# A nanobody against a DUF1311 domain-containing protein

A helical methionine, with acidic residues on either side of it, marked the site addressed by a nanobody on a DUF1311 domain-containing protein from Paracoccaceae. None of the binders was made or assayed; their structures and binding effects were all computed.

Target sequence: MPSSAGAWDWTKHDWGEVDRAMVEACLSQMPVGVAHPPCVGRAAEVCETTPPRHQTTLDIVDCRMTEAVVRDEIVEAGYDEQHSLLVTAGRNVAGNGRLSEAEALNAAHEAWKIYREAQCDLVYALNQGGSIKNVRAPICNLNMTADRAIQMRDLFWPPQ

Starting nanobody: DVQLQASGGGSVQAGGSLRLSCVASQNIFGSFLTGWYRQVPGSQRERVALIYKYITAYAGSVEGRFTISRDNAKNSIYLQMNNLKPEDSAVYYCRAFDRRSYWGQGTQVTVSS

This is the structural model for those sequences.
């Protein structure tokens, strides 16, 4: 955004940058049990509409991917935290041929990442008939990642 | 700190092809939002192509002619540029983004008519 006397310095702010505090507030302010908060995509929407961006297809994709980067970091950090707590509490010992809690968490996390990729590849493939594929696949990735952040928070609620 | 090195620029006649490469000092292209940008002196830097995980996107002016790709084993992304036009002449930069941007040094592409 242009500021007072100074020209906007593109070397200090990137194309597609999103307000990370807005993404974090979206997650932290939503009640337990809300599957898909209406604030998902709001940071990207602000990014898309902030000059010099003009809501071109590439502006939309870039901003959605950038919000997805932030949400993926949240998912990964949440996973790392919960996995570490389970290991520290000694809840990584399995019995009767079943996975331990820590092993089950890891297996679910890895399977979810594989599923996310496959699902959004399907969305891309089904939309080959125009530029909409460029928008729908990033939106798929953003939405699945946002939903996963909520699922992980709720699975371990209340926090320890 | 991440260092990016772009290469592969040069001079070519209209209709020709070039392939740009960007090599990272660390294995980052599997997780960062990355891509190619270009700039003509006196103009704003513009996005050309983006890749994040498995999703690619292109500026409308290059779609169908340019292809971004990634090779995680070589810590590299590429831009295959086909059917080049004089308006594609610019300095091309690679970028990687996670919490901040890391920019490569530019590589000049010159397309003569």
């Amino acid at each position: 955004m242009p500021s007072s006397a100074g020209a906007w310095d593109w070397t200090k702010h990137d194309w597609g940058e999103v307000d990370r505090a807005m993404v974090e507030a979206c997650l932290s302010q939503m009640p337990v049990g809300v599957a898909h908060p209406p604030c998902v995509g709001r940071a990207a929407e602000v990014c898309e509409t902030t000059p010099p961006r003009h809501q071109t297809t590439l502006d939309i994709v870039d901003c959605r991917m950038t919000e997805a980067v932030v949400r993926d970091e949240i998912v990964e950090a949440g996973y790392d935290e919960q996995h570490s707590l389970l290991v520290t509490a000694g809840r990584n010992v399995a019995g009767n041929g079943r996975l331990s809690e820590a092993e089950a968490l890891n297996a679910a996390h890895e399977a979810w990442k594989i599923y996310r990729e496959a699902q959004c590849d399907l969305v891309y493939a089904l939309n080959q008939g125009g530029s909409i594929k460029n928008v729908r696949a990033p939106i798929c990735n953003l939405n699945m990642t946002a939903d996963r952040a909520i699922q992980m928070r709720d699975l371990f609620w209340p926090p320890q | 700190d991440v260092q990016l090195q772009a290469s592969g620029g040069g001079s070519v006649q209209a209709g020709g092809s070039l392939r740009l490469s960007c090599v990272a000092s660390q294995n980052i292209f599997g997780s960062f939002l990355t891509g190619w940008y270009r700039q003509v002196p006196g103009s704003q830097r513009e996005r050309v192509a983006l890749i994040y995980k498995y999703i690619t996107a292109y500026a409308g002016s290059v779609e169908g002619r340019f292809t971004i790709s990634r090779d995680n084993a070589k810590n590299s992304i590429y831009l295959q540029m086909n059917n080049l036009k004089p308006e594609d002449s610019a300095v091309y930069y690679c970028r990687a983004f996670d919490r901040r941007s890391y920019w490569g040094q530019g590589t000049q592409v010159t397309v003569s008519s």

Numbering is sequential along each chain and follows no antibody scheme. In the starting model, binder Leu33 (CDR1), Tyr52 and Ile55 (both CDR2) surrounded that methionine, target Met65. Binder Arg47 paired with target Asp59 and Asp62, while binder Lys53, Arg95 and Arg99 met other carboxylates. Below, substituted residues belong to the binder and their contact partners to the target. Each variant was compared with the parent sequence, the best design up to that point.

(1) Tyr52Asn replaced a ring that lay against target Met65 and Val69. With it applied, predicted binding was greatly reduced. No reliable complex emerged, which suggested that the ring had helped to seat the nanobody on this nonpolar patch.

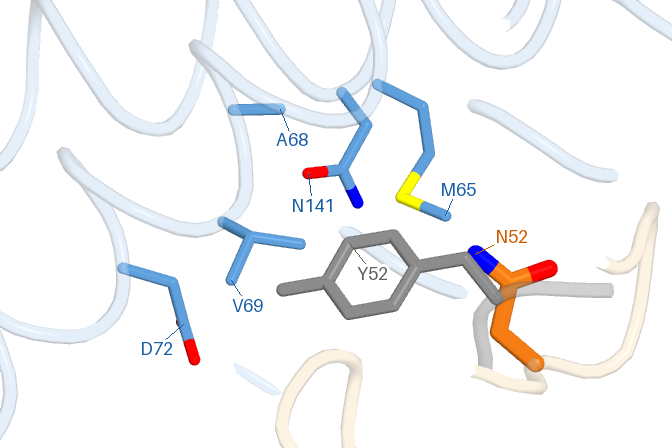
Tyr52Asn, with the old side chain gray, the new one orange, and target Met65, Ala68, Val69, Asp72 and Asn141 blue. Only one of the repeated predictions is pictured each time, with dashes for its possible hydrogen bonds; the text goes by what most predictions agree on, which may be fewer bonds.

(2) The binder was changed by Leu33Pro + Asp98Ser, where the leucine had touched target Met65 and Thr66 and the CDR3 aspartate had grazed Arg20 and Val69. A large predicted impairment followed. The nanobody shifted, with Pro33 on Met65 and Val69 and the Ser98 backbone hydrogen-bonded to Arg20. Proline may have distorted CDR1, although its effect was not isolated.

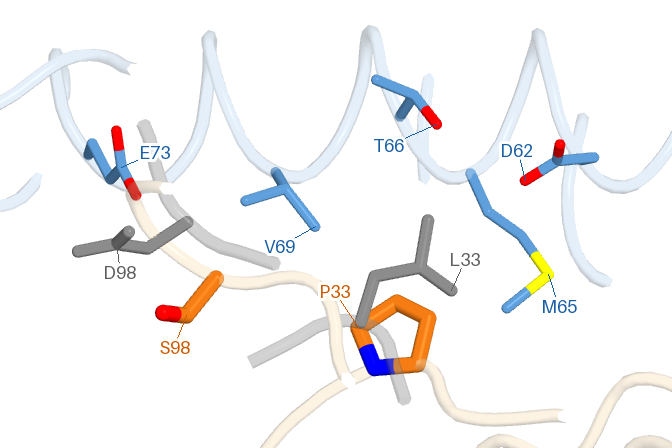
Leu33Pro + Asp98Ser beside target Asp62, Met65, Thr66, Val69 and Glu73.

(3) Leu33Arg + Lys53Asn altered the same leucine and a lysine that formed a salt bridge with target Asp72, close to Arg116. Following these substitutions, the modelled complex showed severely impaired binding. In a displaced pose, Arg33 touched Trp15 and Val69 and hydrogen-bonded to Thr66, while Asn53 had no lasting partner. Losing the salt bridge plausibly contributed.

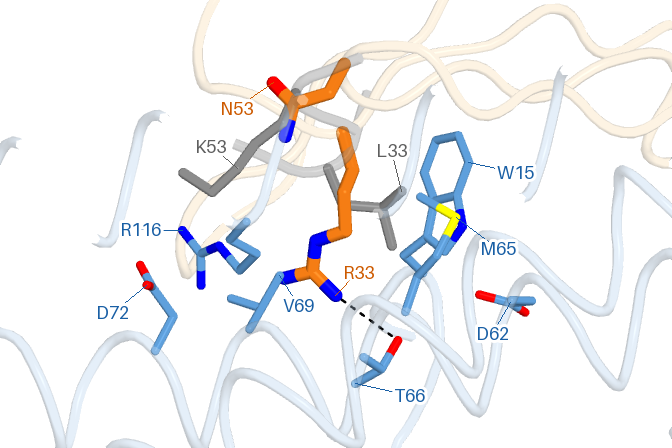
Leu33Arg + Lys53Asn with target Trp15, Thr66, Val69, Asp72 and Arg116.

(4) Ile55Leu + Arg99His exchanged an isoleucine lodged among target Met65, Ala137, Pro138 and Asn141, and an arginine paired with Glu73 beside Arg20. The combination appeared detrimental to predicted binding. Leu55 retained only Ala137 and Asn141, and His99 touched Glu73 without a salt bridge. Poorer packing or the loss of charge could each have been responsible.

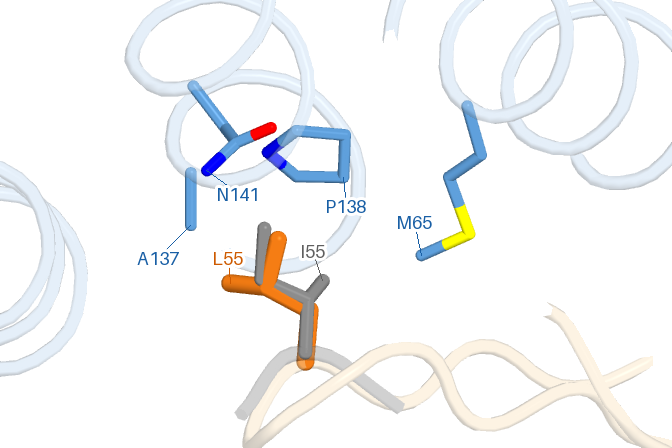
Ile55Leu among target Met65, Ala137, Pro138 and Asn141.

(5) Lys53His + Arg99Tyr replaced the partners of target Asp72 and Glu73. Binding was expected to fall far below that of the parent sequence. His53 made no persistent contact, and Tyr99 merely rested against Glu73. These adjacent carboxylates seemed to prefer long cationic side chains to largely neutral rings.

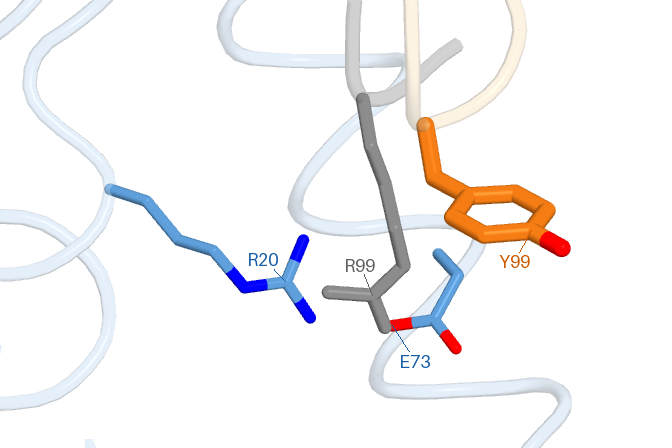
Arg99Tyr near target Arg20 and Glu73.

(6) Tyr52Asp + Arg95Leu changed the ring on target Met65 and Val69, and an arginine that held Asp14 and the Trp15 backbone. The computed verdict was strongly detrimental. The nanobody could not be placed with confidence. A carboxylate facing a nonpolar patch and a missing salt bridge were both plausible causes.

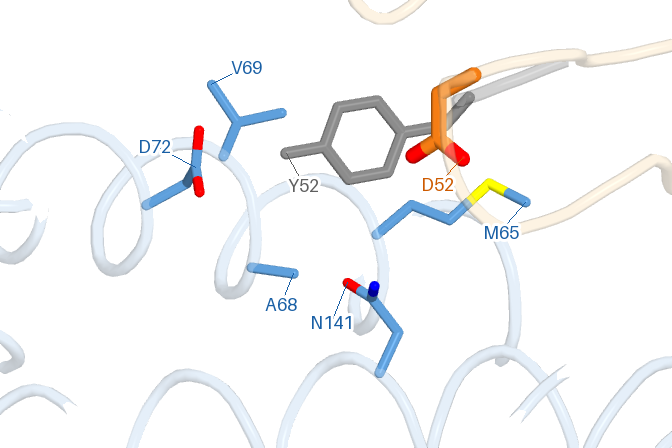
Tyr52Asp laid onto the earlier pose, with target Met65, Ala68, Val69 and Asp72.

(7) Ile55Val + Phe97Gln shortened the isoleucine between target Met65 and Pro138 and replaced a ring touching Thr66. With both applied, modelled binding was reduced. Val55 lay against Tyr124, Asn134 and Pro138, Gln97 only brushed Asp14 and Thr66, and binder Arg99 lost its salt bridge to Glu73. Thinner coverage of the Met65 helix offered a likely explanation.

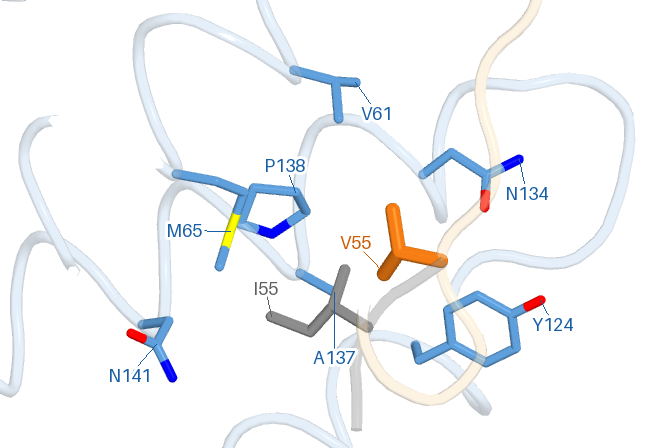
Ile55Val with target Met65, Tyr124, Asn134 and Pro138.

(8) The binder, still the starting sequence, was changed by Asp98Leu at a position in glancing contact with target Arg20 and Val69. Predicted enhancement followed, and this variant became the parent sequence. The Leu98 backbone hydrogen-bonded to Arg20. Binder Arg47 gained hydrogen bonds to target Asp14, although binder Arg95 and Ser101 lost theirs to Trp15 and Asp14, respectively. The benefit may have come from removing a negative charge near target Glu73.

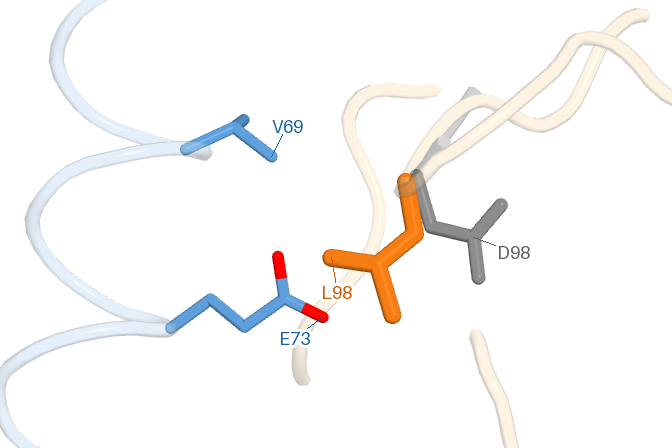
Asp98Leu beside target Val69 and Glu73.

(9) Ile55Tyr enlarged a side chain that now touched target Met65, Pro138 and Asn141. Following the substitution, the complex showed much poorer predicted binding. Tyr55 met Tyr124, Ala137 and Pro138, the nanobody moved, and binder Arg47 left target Asp14. In this sequence, the ring apparently could not fit without disturbing other contacts.

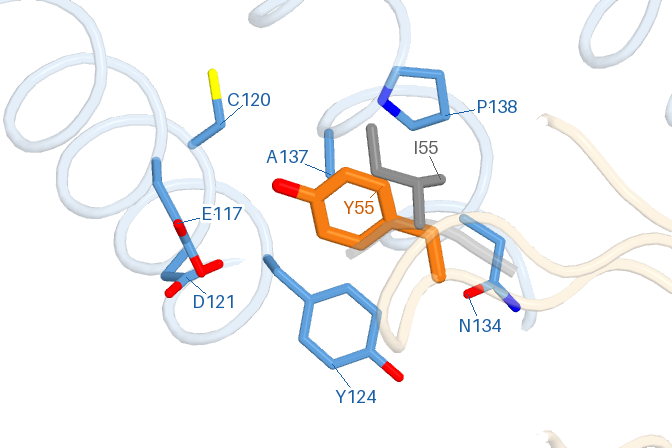
Ile55Tyr with target Cys120, Tyr124, Ala137 and Pro138.

(10) Tyr52Asn recurred in the current parent sequence, where the tyrosine covered target Met65, Ala68 and Val69. It appeared highly detrimental to computed binding. Again no dependable pose was found, presumably because a short amide could not cover the same nonpolar surface.

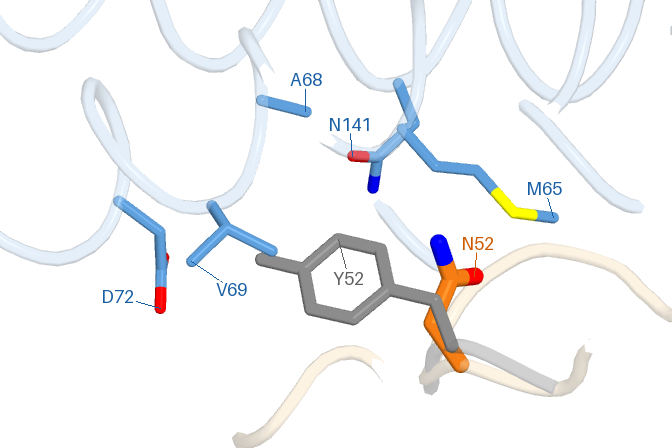
Tyr52Asn laid onto the earlier pose, facing target Met65, Ala68 and Val69.

(11) Leu33Met + Ser101Phe replaced the leucine on target Met65 and Thr66 and a CDR3 serine that by then lacked a regular partner. Binding was expected to decrease sharply relative to the parent sequence. Met33 kept only Met65, while Phe101 pressed against Asp14 and Trp15. The pose changed and binder Tyr37 left target Trp15, perhaps because the added ring crowded that loop.

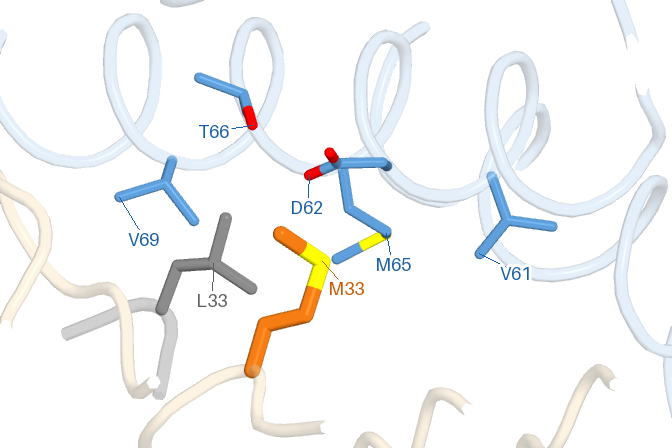
Leu33Met near target Val61, Asp62, Met65, Thr66 and Val69.

(12) Leu33Lys + Tyr54Ser changed that leucine together with a tyrosine that touched target Glu117 and Cys120 and hydrogen-bonded to Asn141. The predicted verdict was beneficial, and both substitutions were carried forward. Lys33 stayed against Met65 while adding a salt bridge to Asp62 and a hydrogen bond to Thr66. Ser54 touched Glu117 and hydrogen-bonded to Asp121. Lysine seemed suited to this mixed surface, offering methylene groups to the methionine and a charged tip to its polar neighbours.

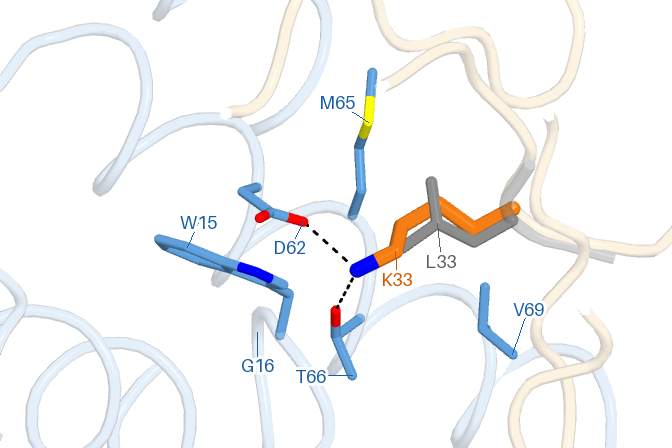
Leu33Lys facing target Asp62, Met65 and Thr66.

(13) Lys33Ser shortened this partner of target Asp62, Met65 and Thr66. With it applied, predicted binding was greatly reduced. Ser33 scarcely reached Asp62, Met65 or Val69, and binder Ile55 also lost Met65. This single substitution isolated the value of the lysine, which probably lay in both reach and charge.

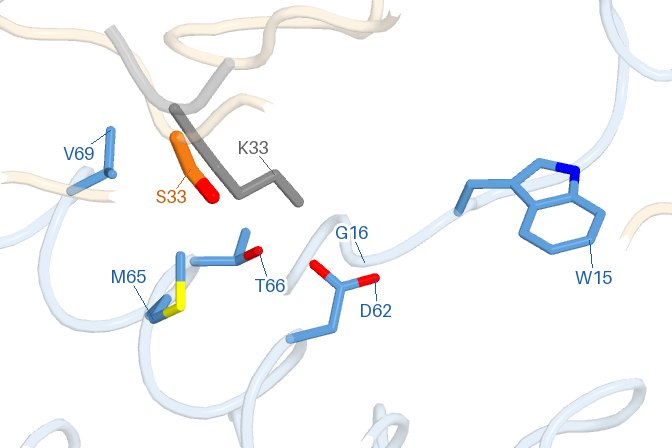
Lys33Ser with target Asp62, Met65, Thr66 and Val69.

(14) The binder was changed by Tyr52Ser + Arg95Lys, affecting the ring over target Met65, Ala68 and Val69 and the arginine at Asp14 and Trp15. The predicted result was impairment. Lys95 preserved the salt bridge and backbone hydrogen bond but not the packing against Trp15, and Ser52 reached only Met65. Reduced nonpolar contact was the likely cost.

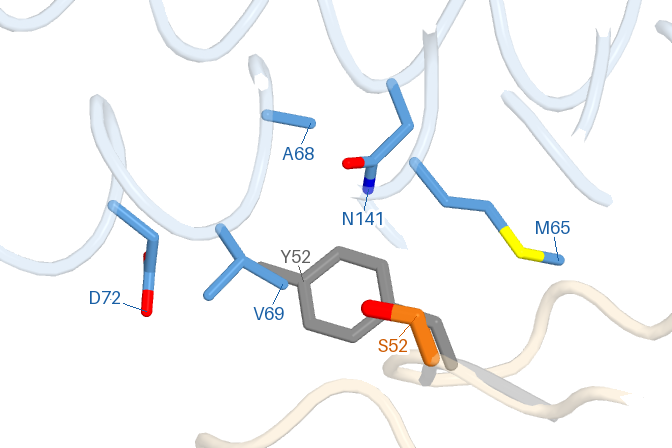
Tyr52Ser opposite target Met65, Ala68 and Val69.

(15) Tyr52Phe + Arg99Tyr took the hydroxyl from the same ring and replaced the arginine paired with target Glu73. Following these substitutions, the modelled complex showed greatly impaired binding. In an altered pose, Phe52 touched Met65, Thr66 and Val69, but Tyr99 lay among Cys120, Asp121, Tyr124 and Ala137, and binder Arg95 lost its salt bridge to Asp14. Arg99 may have helped orient CDR3, though a role for the hydroxyl could not be excluded.

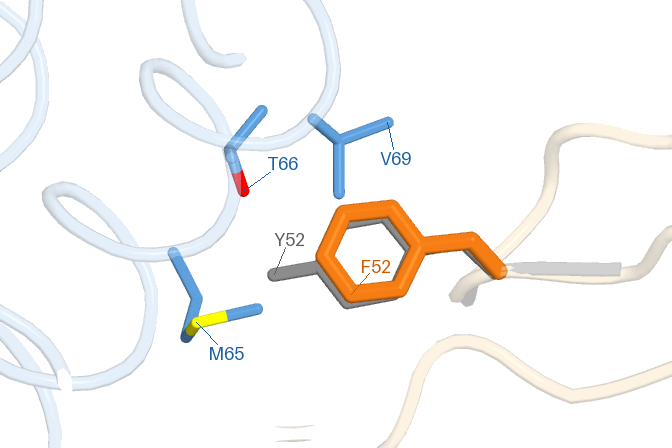
Tyr52Phe, with the old binder laid onto the new pose, beside target Met65, Thr66 and Val69.

(16) Lys33Leu + Leu98Asp restored two starting residues, replacing the lysine at target Asp62, Met65 and Thr66 and a leucine that skimmed Arg20, Val69 and Glu73. The pair appeared very detrimental to predicted binding. Leu33 touched Met65 and Thr66 but offered no salt bridge. Asp98 hydrogen-bonded to Arg20 through its backbone, yet brought its charge near Glu73. Both changes probably worsened the electrostatic match.

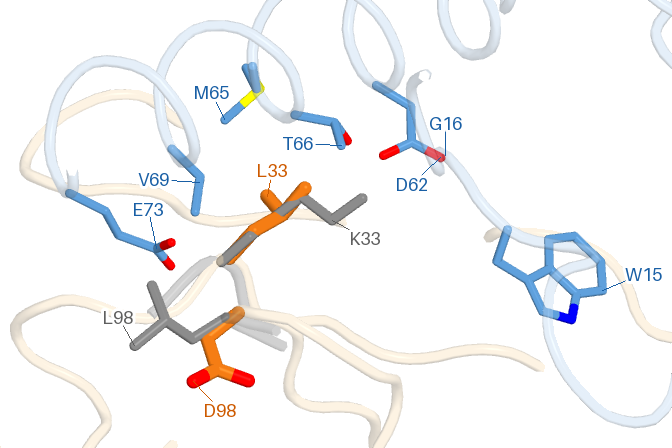
Lys33Leu + Leu98Asp with target Asp62, Met65, Thr66 and Glu73.

(17) Ile55Tyr + Phe97Leu replaced the isoleucine among target Met65, Ala137, Pro138 and Asn141 and the phenylalanine on Asp14 and Thr66. Binding was expected to increase, and the variant became the parent sequence. Tyr55 settled against Cys120, Ala137, Pro138 and Asn141, and Leu97 against Trp15 and Gly16. Binder Arg95 gained a salt bridge to Glu17, while Ser54 lost its bond to Asp121. Because Ile55Tyr alone had fared badly in variant 9, its accommodation here may have depended on Leu97, or on the Lys33 and Ser54 acquired since.

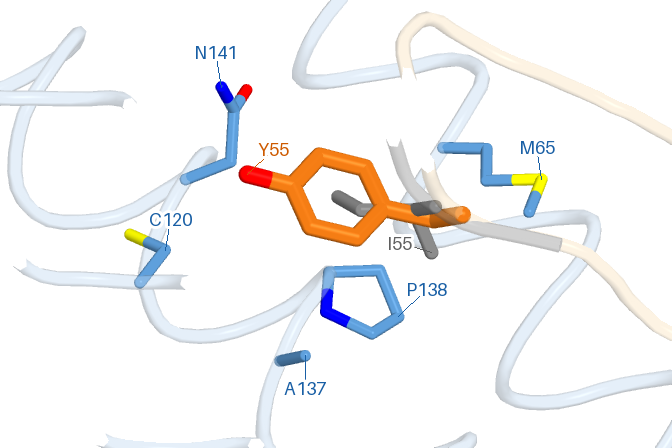
Ile55Tyr among target Met65, Cys120, Ala137, Pro138 and Asn141.

(18) Ala57Trp + Tyr58Arg changed a CDR2 alanine resting on target Val61 and a tyrosine in marginal contact with target Leu58. The computed verdict was strongly detrimental. No trustworthy pose remained to explain it, although tryptophan may have been too large for the space that a methyl group had occupied.

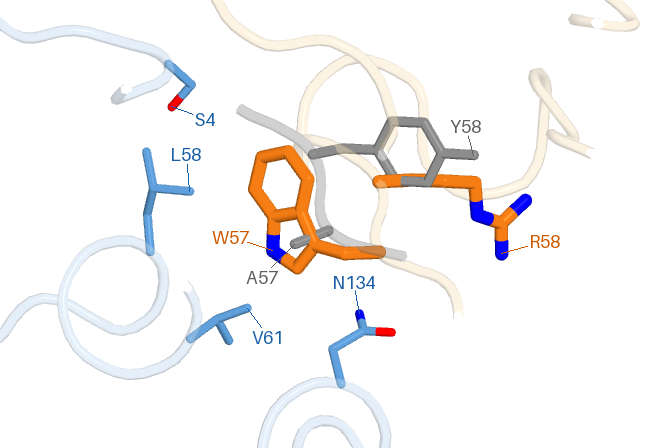
Ala57Trp + Tyr58Arg near target Ser4, Leu58, Val61 and Asn134.

The best design was variant 17, which carried Leu33Lys + Tyr54Ser + Ile55Tyr + Phe97Leu + Asp98Leu. Its interface was confidently modelled, and its predicted binding was far better than that of the starting nanobody.

Final sequence: DVQLQASGGGSVQAGGSLRLSCVASQNIFGSFKTGWYRQVPGSQRERVALIYKSYTAYAGSVEGRFTISRDNAKNSIYLQMNNLKPEDSAVYYCRALLRRSYWGQGTQVTVSS

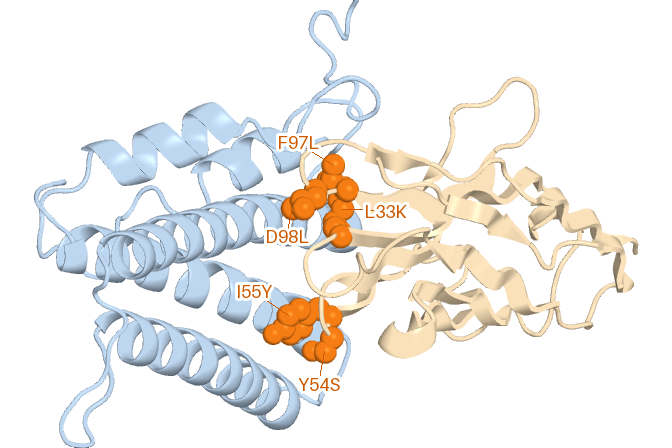
The final complex, with the target pale blue, the binder pale orange and the side chains that differ from the start as orange spheres.

The predictions favored a binder that covered the nonpolar patch around target Met65 and met the surrounding carboxylates with long cationic side chains. The clearest preferences were for tyrosine at binder position 52, over Met65, Ala68 and Val69, and lysine at 33, which finally paired with both Glu17 and Asp62. Binder Arg47 paired with Asp59 and Asp62, Lys53 with Asp72, Arg95 with Glu17 and Arg99 with Glu73, although Arg47 was never varied and the others never alone.

Around this core, the models favored leucines at binder positions 97 and 98 against target Trp15, and retained a small residue at 57 against Val61. Tyrosine at 55 suited the surface around target Pro138 only in the company of the other accepted substitutions, and Ser54 had no demonstrated benefit of its own. The predictions disfavored small polar residues at 33 or 52 and an acid at 98. With less certainty, since the substitutions came in pairs, they also disfavored loss of positive charge at 53, 95 or 99 and bulky rings at 57 or 101.